# Exploring a minibinder interface on Meloidogyne adenine phosphoribosyltransferase

The target is adenine phosphoribosyltransferase from Meloidogyne.

Target sequence: MNENDLKQQIDSLIRSYPDFPSKGVLFRDVLPLFSNPTLVRSLCCYIANRYKNKIDLVAGLEARGFLFGPIIALELGIPFVPVRKSGKLPGPVISASYQKEYGKDVFEVQQDALSAGQRVLIVDDLLGMLRGETLMSLIFVTEGI

Starting minibinder: MPTAKDLLEAMINFLFNEKEKLKKAYEESPEELELALEKGSSFIVENENGFTFRVEFLPLSRRRR

Predicted structure:
Amino acid sequence: MNENDLKQQIDSLIRSYPDFPSKGVLFRDVLPLFSNPTLVRSLCCYIANRYKNKIDLVAGLEARGFLFGPIIALELGIPFVPVRKSGKLPGPVISASYQKEYGKDVFEVQQDALSAGQRVLIVDDLLGMLRGETLMSLIFVTEGI
Amino acid sequence: MPTAKDLLEAMINFLFNEKEKLKKAYEESPEELELALEKGSSFIVENENGFTFRVEFLPLSRRRR
Repeated sequence: MNENDLKQQIDSLIRSYPDFPSKGVLFRDVLPLFSNPTLVRSLCCYIANRYKNKIDLVAGLEARGFLFGPIIALELGIPFVPVRKSGKLPGPVISASYQKEYGKDVFEVQQDALSAGQRVLIVDDLLGMLRGETLMSLIFVTEGI
Repeated sequence: MPTAKDLLEAMINFLFNEKEKLKKAYEESPEELELALEKGSSFIVENENGFTFRVEFLPLSRRRR
């Protein structure tokens, strides 16, 4: 299945909801995609092939990163690491803060889930709140140049 | 030598800084940003802690009028 056929099939499943969650927003819902496991597999294999032999683990943030991240990791045969807001993971954690205008957010991973020097793919939805687009953001992180 | 905590900090700060930049870019010129994203834009950013980031945007659907 080529990239254009993949995008066409995904597009046929995405539903649009005007004025959700508030007036003036056109929400593009990707959740119906998951009723088509063959298509989800095709998408995640397509993404996995882009990073084959380049990454050591996949990290994902709640919530959409938890949907796609594990499938991509499974296809590559590498670990998936959930990144969660503070207080949601059991056991010892390491944490990082992000300072925003009205406070800070604290994110955690379990202490042994992440190691120095790893090549990490972050799967997230950097633009998921924006109208008119359904995008996956793939952030590849390495130590050094 | 960067630690696992240094890696997590770099990941979180880069991720959320980029979310803010993209939000502002969308508010300023949504058509220009959307055209760039249709082409599958990517870029590389180094930070002072020795981490290299590469971002790819993968549109899941075609745009409609």

All structures and binding effects described here come from computation, and none has been checked by experiment.

## The first helix and the pairing strand

The first variant adds Y26A and E46T to the starting design, our initial template, and the modelled interface deteriorates. Tyr26, in the binder's first helix, rests on target Leu130. Alanine keeps that contact, and its backbone hydrogen bonds to target Arg131. Binder position 46, in the first strand, has no steady contact before or after. Losing the ring's surface may matter, but the contacts give no clear explanation.

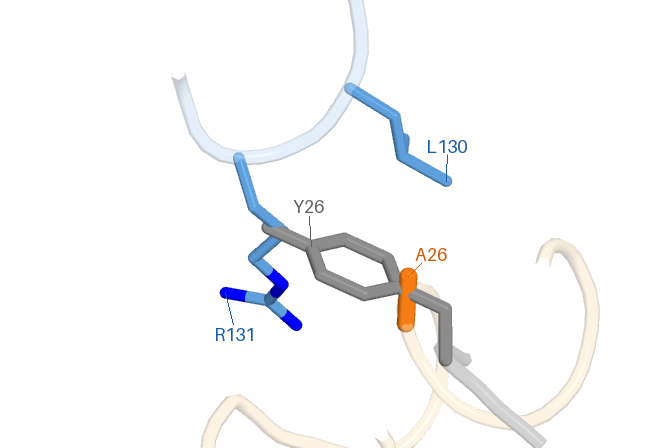
Y26A beside target Leu130 and Arg131, with the old side chain gray, the new one orange and target residues blue. Only one of the repeated predictions is pictured each time, with dashes for its possible hydrogen bonds; only those that persist from model to model count as bonds in the text.

With K5Y and F16T, both in the first helix, the predicted effect is strongly negative. Binder Phe16 packs against target Leu61, Tyr98 and Phe107, a hydrophobic patch well suited to an aromatic ring. The small, polar threonine reaches only Tyr98. Meanwhile, Tyr5 leans on target Ser95 without the hydrogen bond that Lys5 makes to its backbone. Leaving the patch underfilled is a likely cost, though both substitutions may contribute.

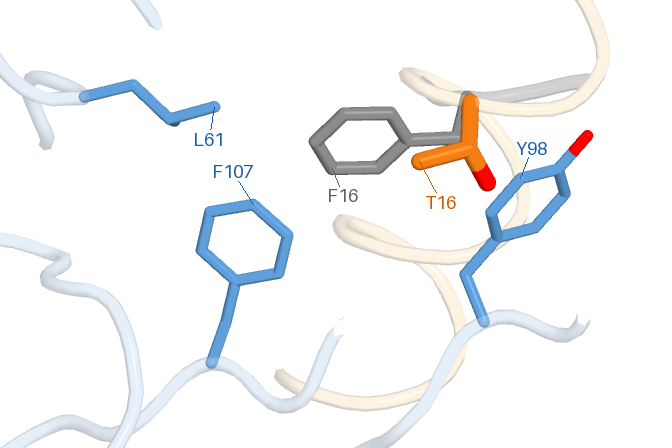
F16T with target Leu61, Tyr98 and Phe107.

A variant carrying N17D, F57L and L58I is expected to be a weaker binder. Asp17 preserves the asparagine's hydrogen bond to target Tyr98. The other substitutions lie in the binder's second strand, which pairs with a target strand. Leu57 loses the phenylalanine's packing on target Leu126 and Ser137. Leu58 packs on target Ile47 and forms a backbone hydrogen bond with Met136, whereas Ile58 only grazes them. This end of the strand appears to sit less snugly.

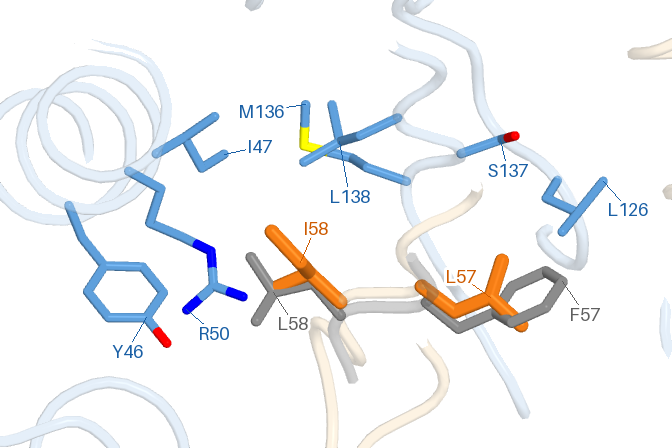
L58I and F57L among target Tyr46, Ile47, Arg50, Leu126, Met136, Ser137 and Leu138.

Combining F16R, Y26P and L58A has a strongly negative predicted effect. The variant cannot be placed on the target with confidence, so its contacts are unknown. Chemistry suggests several causes: arginine brings charge to the hydrophobic site of Phe16, proline can disrupt the binder's helix, and alanine removes most of the side chain that meets target Ile47.

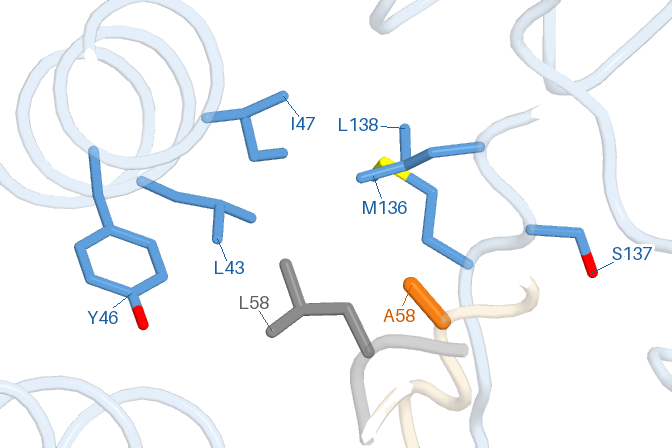
L58A, laid onto the template's pose, with target Leu43, Tyr46, Ile47, Met136, Ser137 and Leu138.

Next come N17I, E34N and L58I, and the modelled interface deteriorates. Ile17 cannot make the asparagine's side-chain hydrogen bond to target Tyr98. Asn34, in the binder's second helix, replaces a like-charge encounter with target Glu133 with packing, which ought to help. This time Ile58 keeps the backbone bond to target Met136 but packs on Leu138 instead of Ile47. Both variants with Ile58 lose firm contact with Ile47, suggesting that leucine's shape fits better.

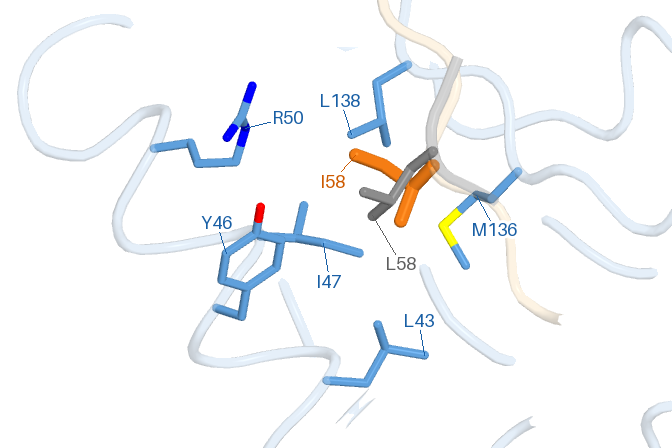
L58I with target Leu43, Tyr46, Ile47, Arg50, Met136 and Leu138.

## The helix's N-terminal end and the strand edge

L7H, N13Y and F57Y together give a design expected to bind more weakly. Like leucine, binder His7 packs on target Leu114, and it adds a hydrogen bond to the Gln118 backbone. Tyr13 packs on target Tyr98, which the asparagine only brushes, and Tyr57 keeps the phenylalanine's partners. Elsewhere, binder Phe51, Thr52 and Val55 lose contacts with target Val141, Gly144 and Ile139, respectively. The local gains may come at the expense of the strand's fit.

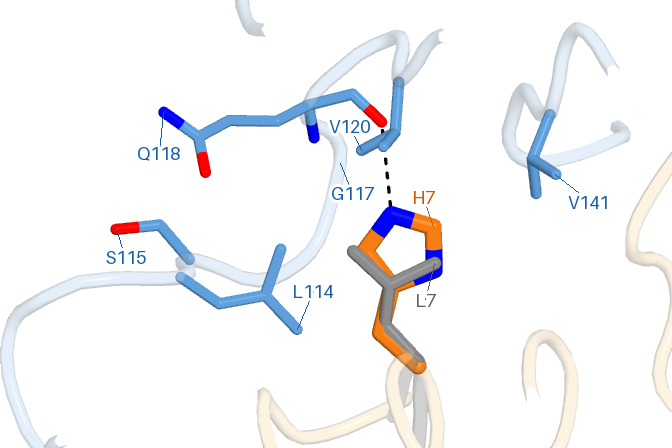
L7H near target Leu114, Ser115, Gly117, Gln118, Val120 and Val141.

When A4N is paired with F51N, the modelled interface deteriorates sharply. Near the start of the binder's first helix, Asn4 trades alanine's packing on target Ser115 for a hydrogen bond to the Leu114 backbone. In the pairing strand, Phe51 lies against target Val141 and Glu143, while Asn51 makes no lasting contact. Binder Leu7 also slips off target Leu114. The new polar bond probably cannot repay the lost packing.

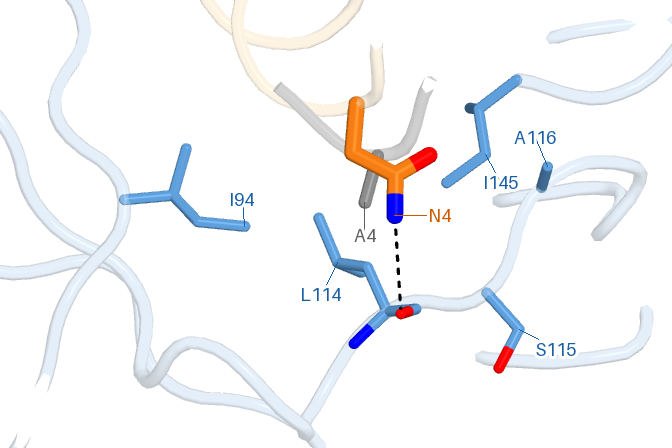
A4N with target Ile94, Leu114, Ser115, Ala116 and Ile145.

For F14L, R54P and P59L, the predicted effect is negative. Leu14 in the binder's helix no longer reaches target Ile139 as phenylalanine does. In the strand, Leu59 keeps proline's contact with target Leu135. Pro54 retains a backbone hydrogen bond with target Phe140 and adds packing on Phe140 and Thr142. Proline has no amide hydrogen to donate, however, and generally suits strands poorly, so either it or the smaller residue at 14 could be responsible.

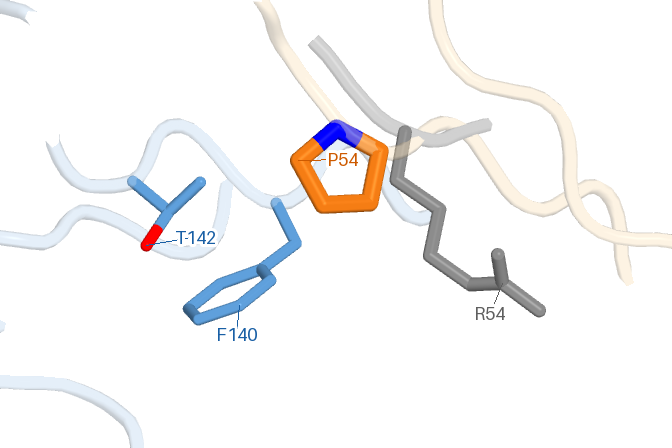
R54P against target Phe140 and Thr142.

The combination of T52R, R54Q and S61T is expected to be a stronger binder, and it becomes the template. Arg52 keeps the backbone pairing with target Thr142 but lacks threonine's hydrogen bond to Gly144. Gln54 stays paired with target Phe140 and also packs against it. In the loop after the strand, Thr61 gives up serine's hydrogen bond to target Arg28, keeps its contacts with Asp11 and Ile14, and adds Thr134. The extra packing may explain the gain, but no single substitution can be credited.

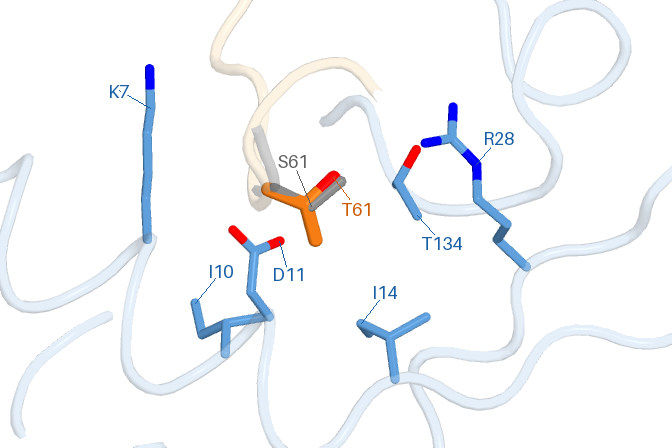
S61T among target Lys7, Ile10, Asp11, Ile14, Arg28 and Thr134.

## Hydrophobic sites and the strand's side chains

On this template, K5R, R52M and F53Y make the modelled interface deteriorate markedly. Binder Arg5 preserves lysine's hydrogen bond to the target Ser95 backbone, and Tyr53 adds target Ile139 to the phenylalanine's contact with Val141. Met52, though, loses the backbone pairing with target Thr142. In the helix, binder Met11 and Leu15 part from target Val120 and Leu126. Perhaps the altered strand, with a new hydroxyl among hydrophobic residues, unsettles the helix too.

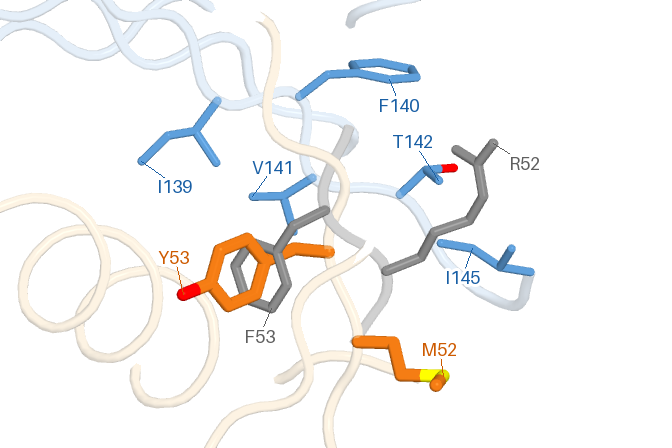
F53Y and R52M with target Ile139, Phe140, Val141, Thr142 and Ile145.

Introducing F16Y with the reversion Q54R yields what is expected to be a much weaker binder. Tyr16 still meets target Leu61, Tyr98 and Phe107, and Arg54 contacts target Phe140 just as glutamine does. Binder Leu7, Met11 and Val55 each lose a hydrophobic partner, but the contacts at the substituted positions do not explain so large a drop. One possibility is that the Phe16 site tolerates a buried hydroxyl poorly.

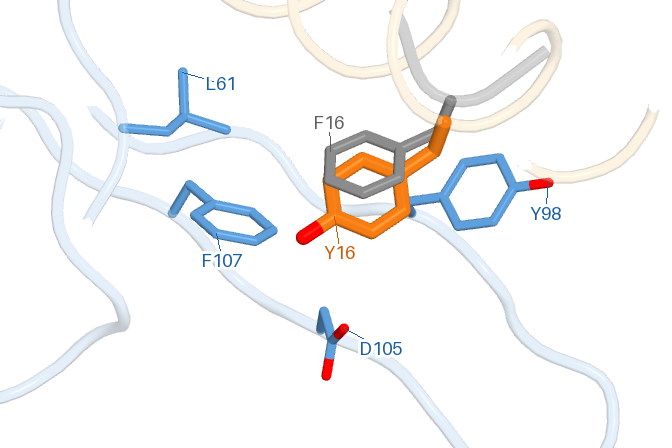
F16Y with target Leu61, Tyr98, Asp105 and Phe107.

The predicted effect of L8D, L22A and L33T is strongly negative. Binder Leu8 nestles among target Ile94, Ser95, Ala96, Val109 and Leu114. Aspartate loses Ser95 and Ala96 and places a charge against the remaining hydrophobic side chains, where shedding its water is probably costly. Farther along the helix, Ala22 loses leucine's packing on target Leu126 and Leu127. Thr33, in the second helix, gives up only a glancing contact with Leu127.

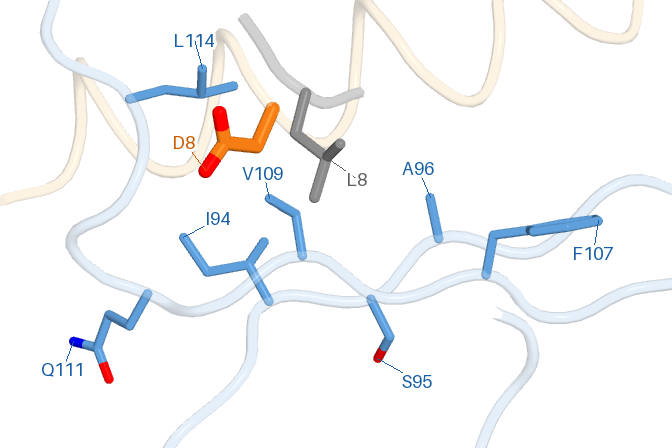
L8D among target Ile94, Ser95, Ala96, Phe107, Val109, Gln111 and Leu114.

With F16M and R52Y, the modelled interface deteriorates. Binder Met16 holds on to target Tyr98 and Phe107 but loses Leu61. Tyr52 maintains the backbone pairing with target Thr142 and adds packing on Gly144. Methionine is hydrophobic but narrower and more flexible than phenylalanine, so it may fill the site less completely. The accompanying substitution leaves that reading uncertain.

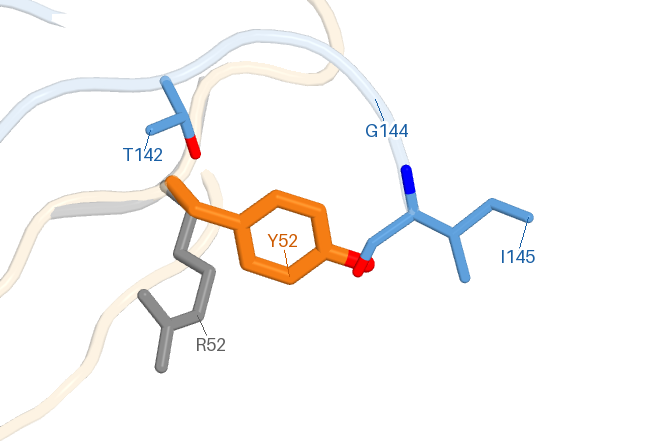
R52Y beside target Thr142, Gly144 and Ile145.

A variant with E9K and Q54K is expected to bind more weakly. Lys9 in the binder's helix packs on target Ala96 as glutamate does, and Lys54 keeps both the backbone bond and the packing with target Phe140. These contacts leave the result unexplained. Both substitutions make the binder more positive, so electrostatics may play a part.

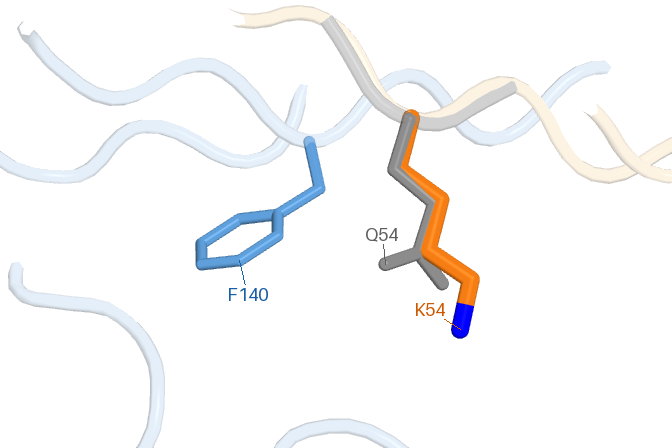
Q54K next to target Phe140.

## Where the strand meets the tail

Y26A, F57L and L60I together make the modelled interface deteriorate substantially. Binder Ala26 now only skims target Leu130. Leu57 keeps target Ser137 but loses Leu126 and Leu135, which the template's phenylalanine reaches. Just past the strand, Ile60 retains target Leu43 and Thr134, including the backbone bond, but loses leucine's contacts with Ile10 and Met136. Hydrophobic packing thins at every substituted position, which plausibly accounts for the result.

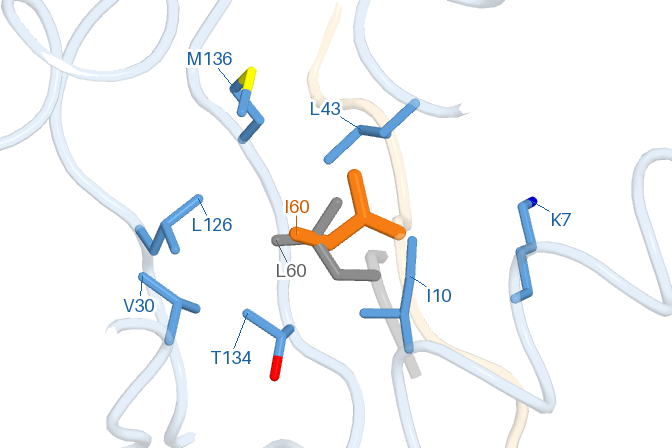
L60I with target Lys7, Ile10, Val30, Leu43, Leu126, Thr134 and Met136.

For E9D with P59D, the predicted effect is positive, and both substitutions join the template. The shorter Asp9 makes only light contact with target Ser95 and Ala96. At the end of the binder's strand, Asp59 exchanges proline's packing on target Leu135 for a salt bridge with Arg131, while its backbone hydrogen bonds to target Lys7. Binder Lys23 and Tyr26 also gain contacts with target Leu130. The charge pairing is an attractive explanation, although P59D is never tested alone.

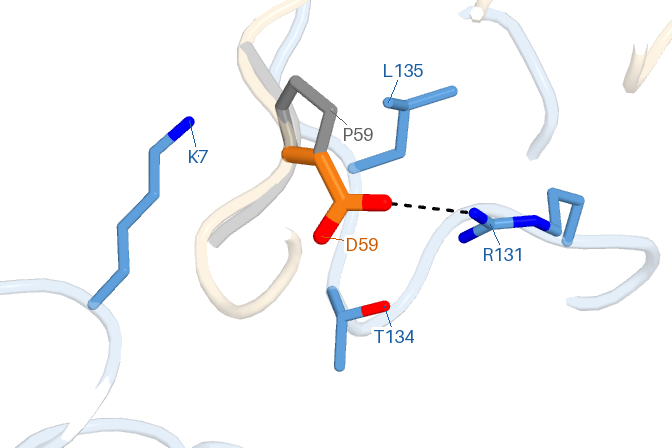
P59D with target Lys7, Arg131, Thr134 and Leu135.

## What the target wants from a binder

The best design overall carries E9D, T52R, R54Q, P59D and S61T. Its interface is modelled with confidence, and it is expected to be a stronger binder than the starting design.

Final sequence: MPTAKDLLDAMINFLFNEKEKLKKAYEESPEELELALEKGSSFIVENENGFRFQVEFLDLTRRRR

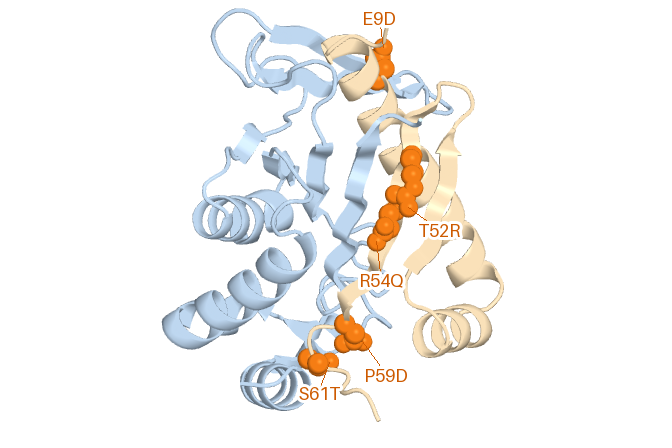
The whole final complex, with the target pale blue, the binder pale orange and side chains that differ from the start as orange spheres.

Every variant changes several residues, so preferences at individual positions remain inferences. On the binder's first helix, the predictions favor a continuous hydrophobic face. Leu8 sits against target Ile94, Val109 and Leu114, with Met11, Ile12, Phe14 and Leu15 extending the surface. Phe16 fills the site formed by target Leu61, Tyr98 and Phe107, and every variant replacing it is predicted to fare worse. Leu22 and Tyr26 cover the target loop from Leu126 to Leu130.

Along the second strand, the predictions favor intact backbone pairing with the target from Thr134 to Gly144, supported by the binder's Phe51, Phe53 and Phe57 rings and by Leu58 and Leu60. Polar residues fit alongside this core: neutral Gln54 over target Phe140, Glu56 facing Arg50, Asp59 facing Arg131 and Thr61 against Thr134.

The models argue against shrinking the large hydrophobic side chains, putting charge at binder positions 8 or 16, swapping Leu58 or Leu60 for isoleucine, and placing proline at 26 or 54. They generally favor preserving existing packing over trading it for a new hydrogen bond.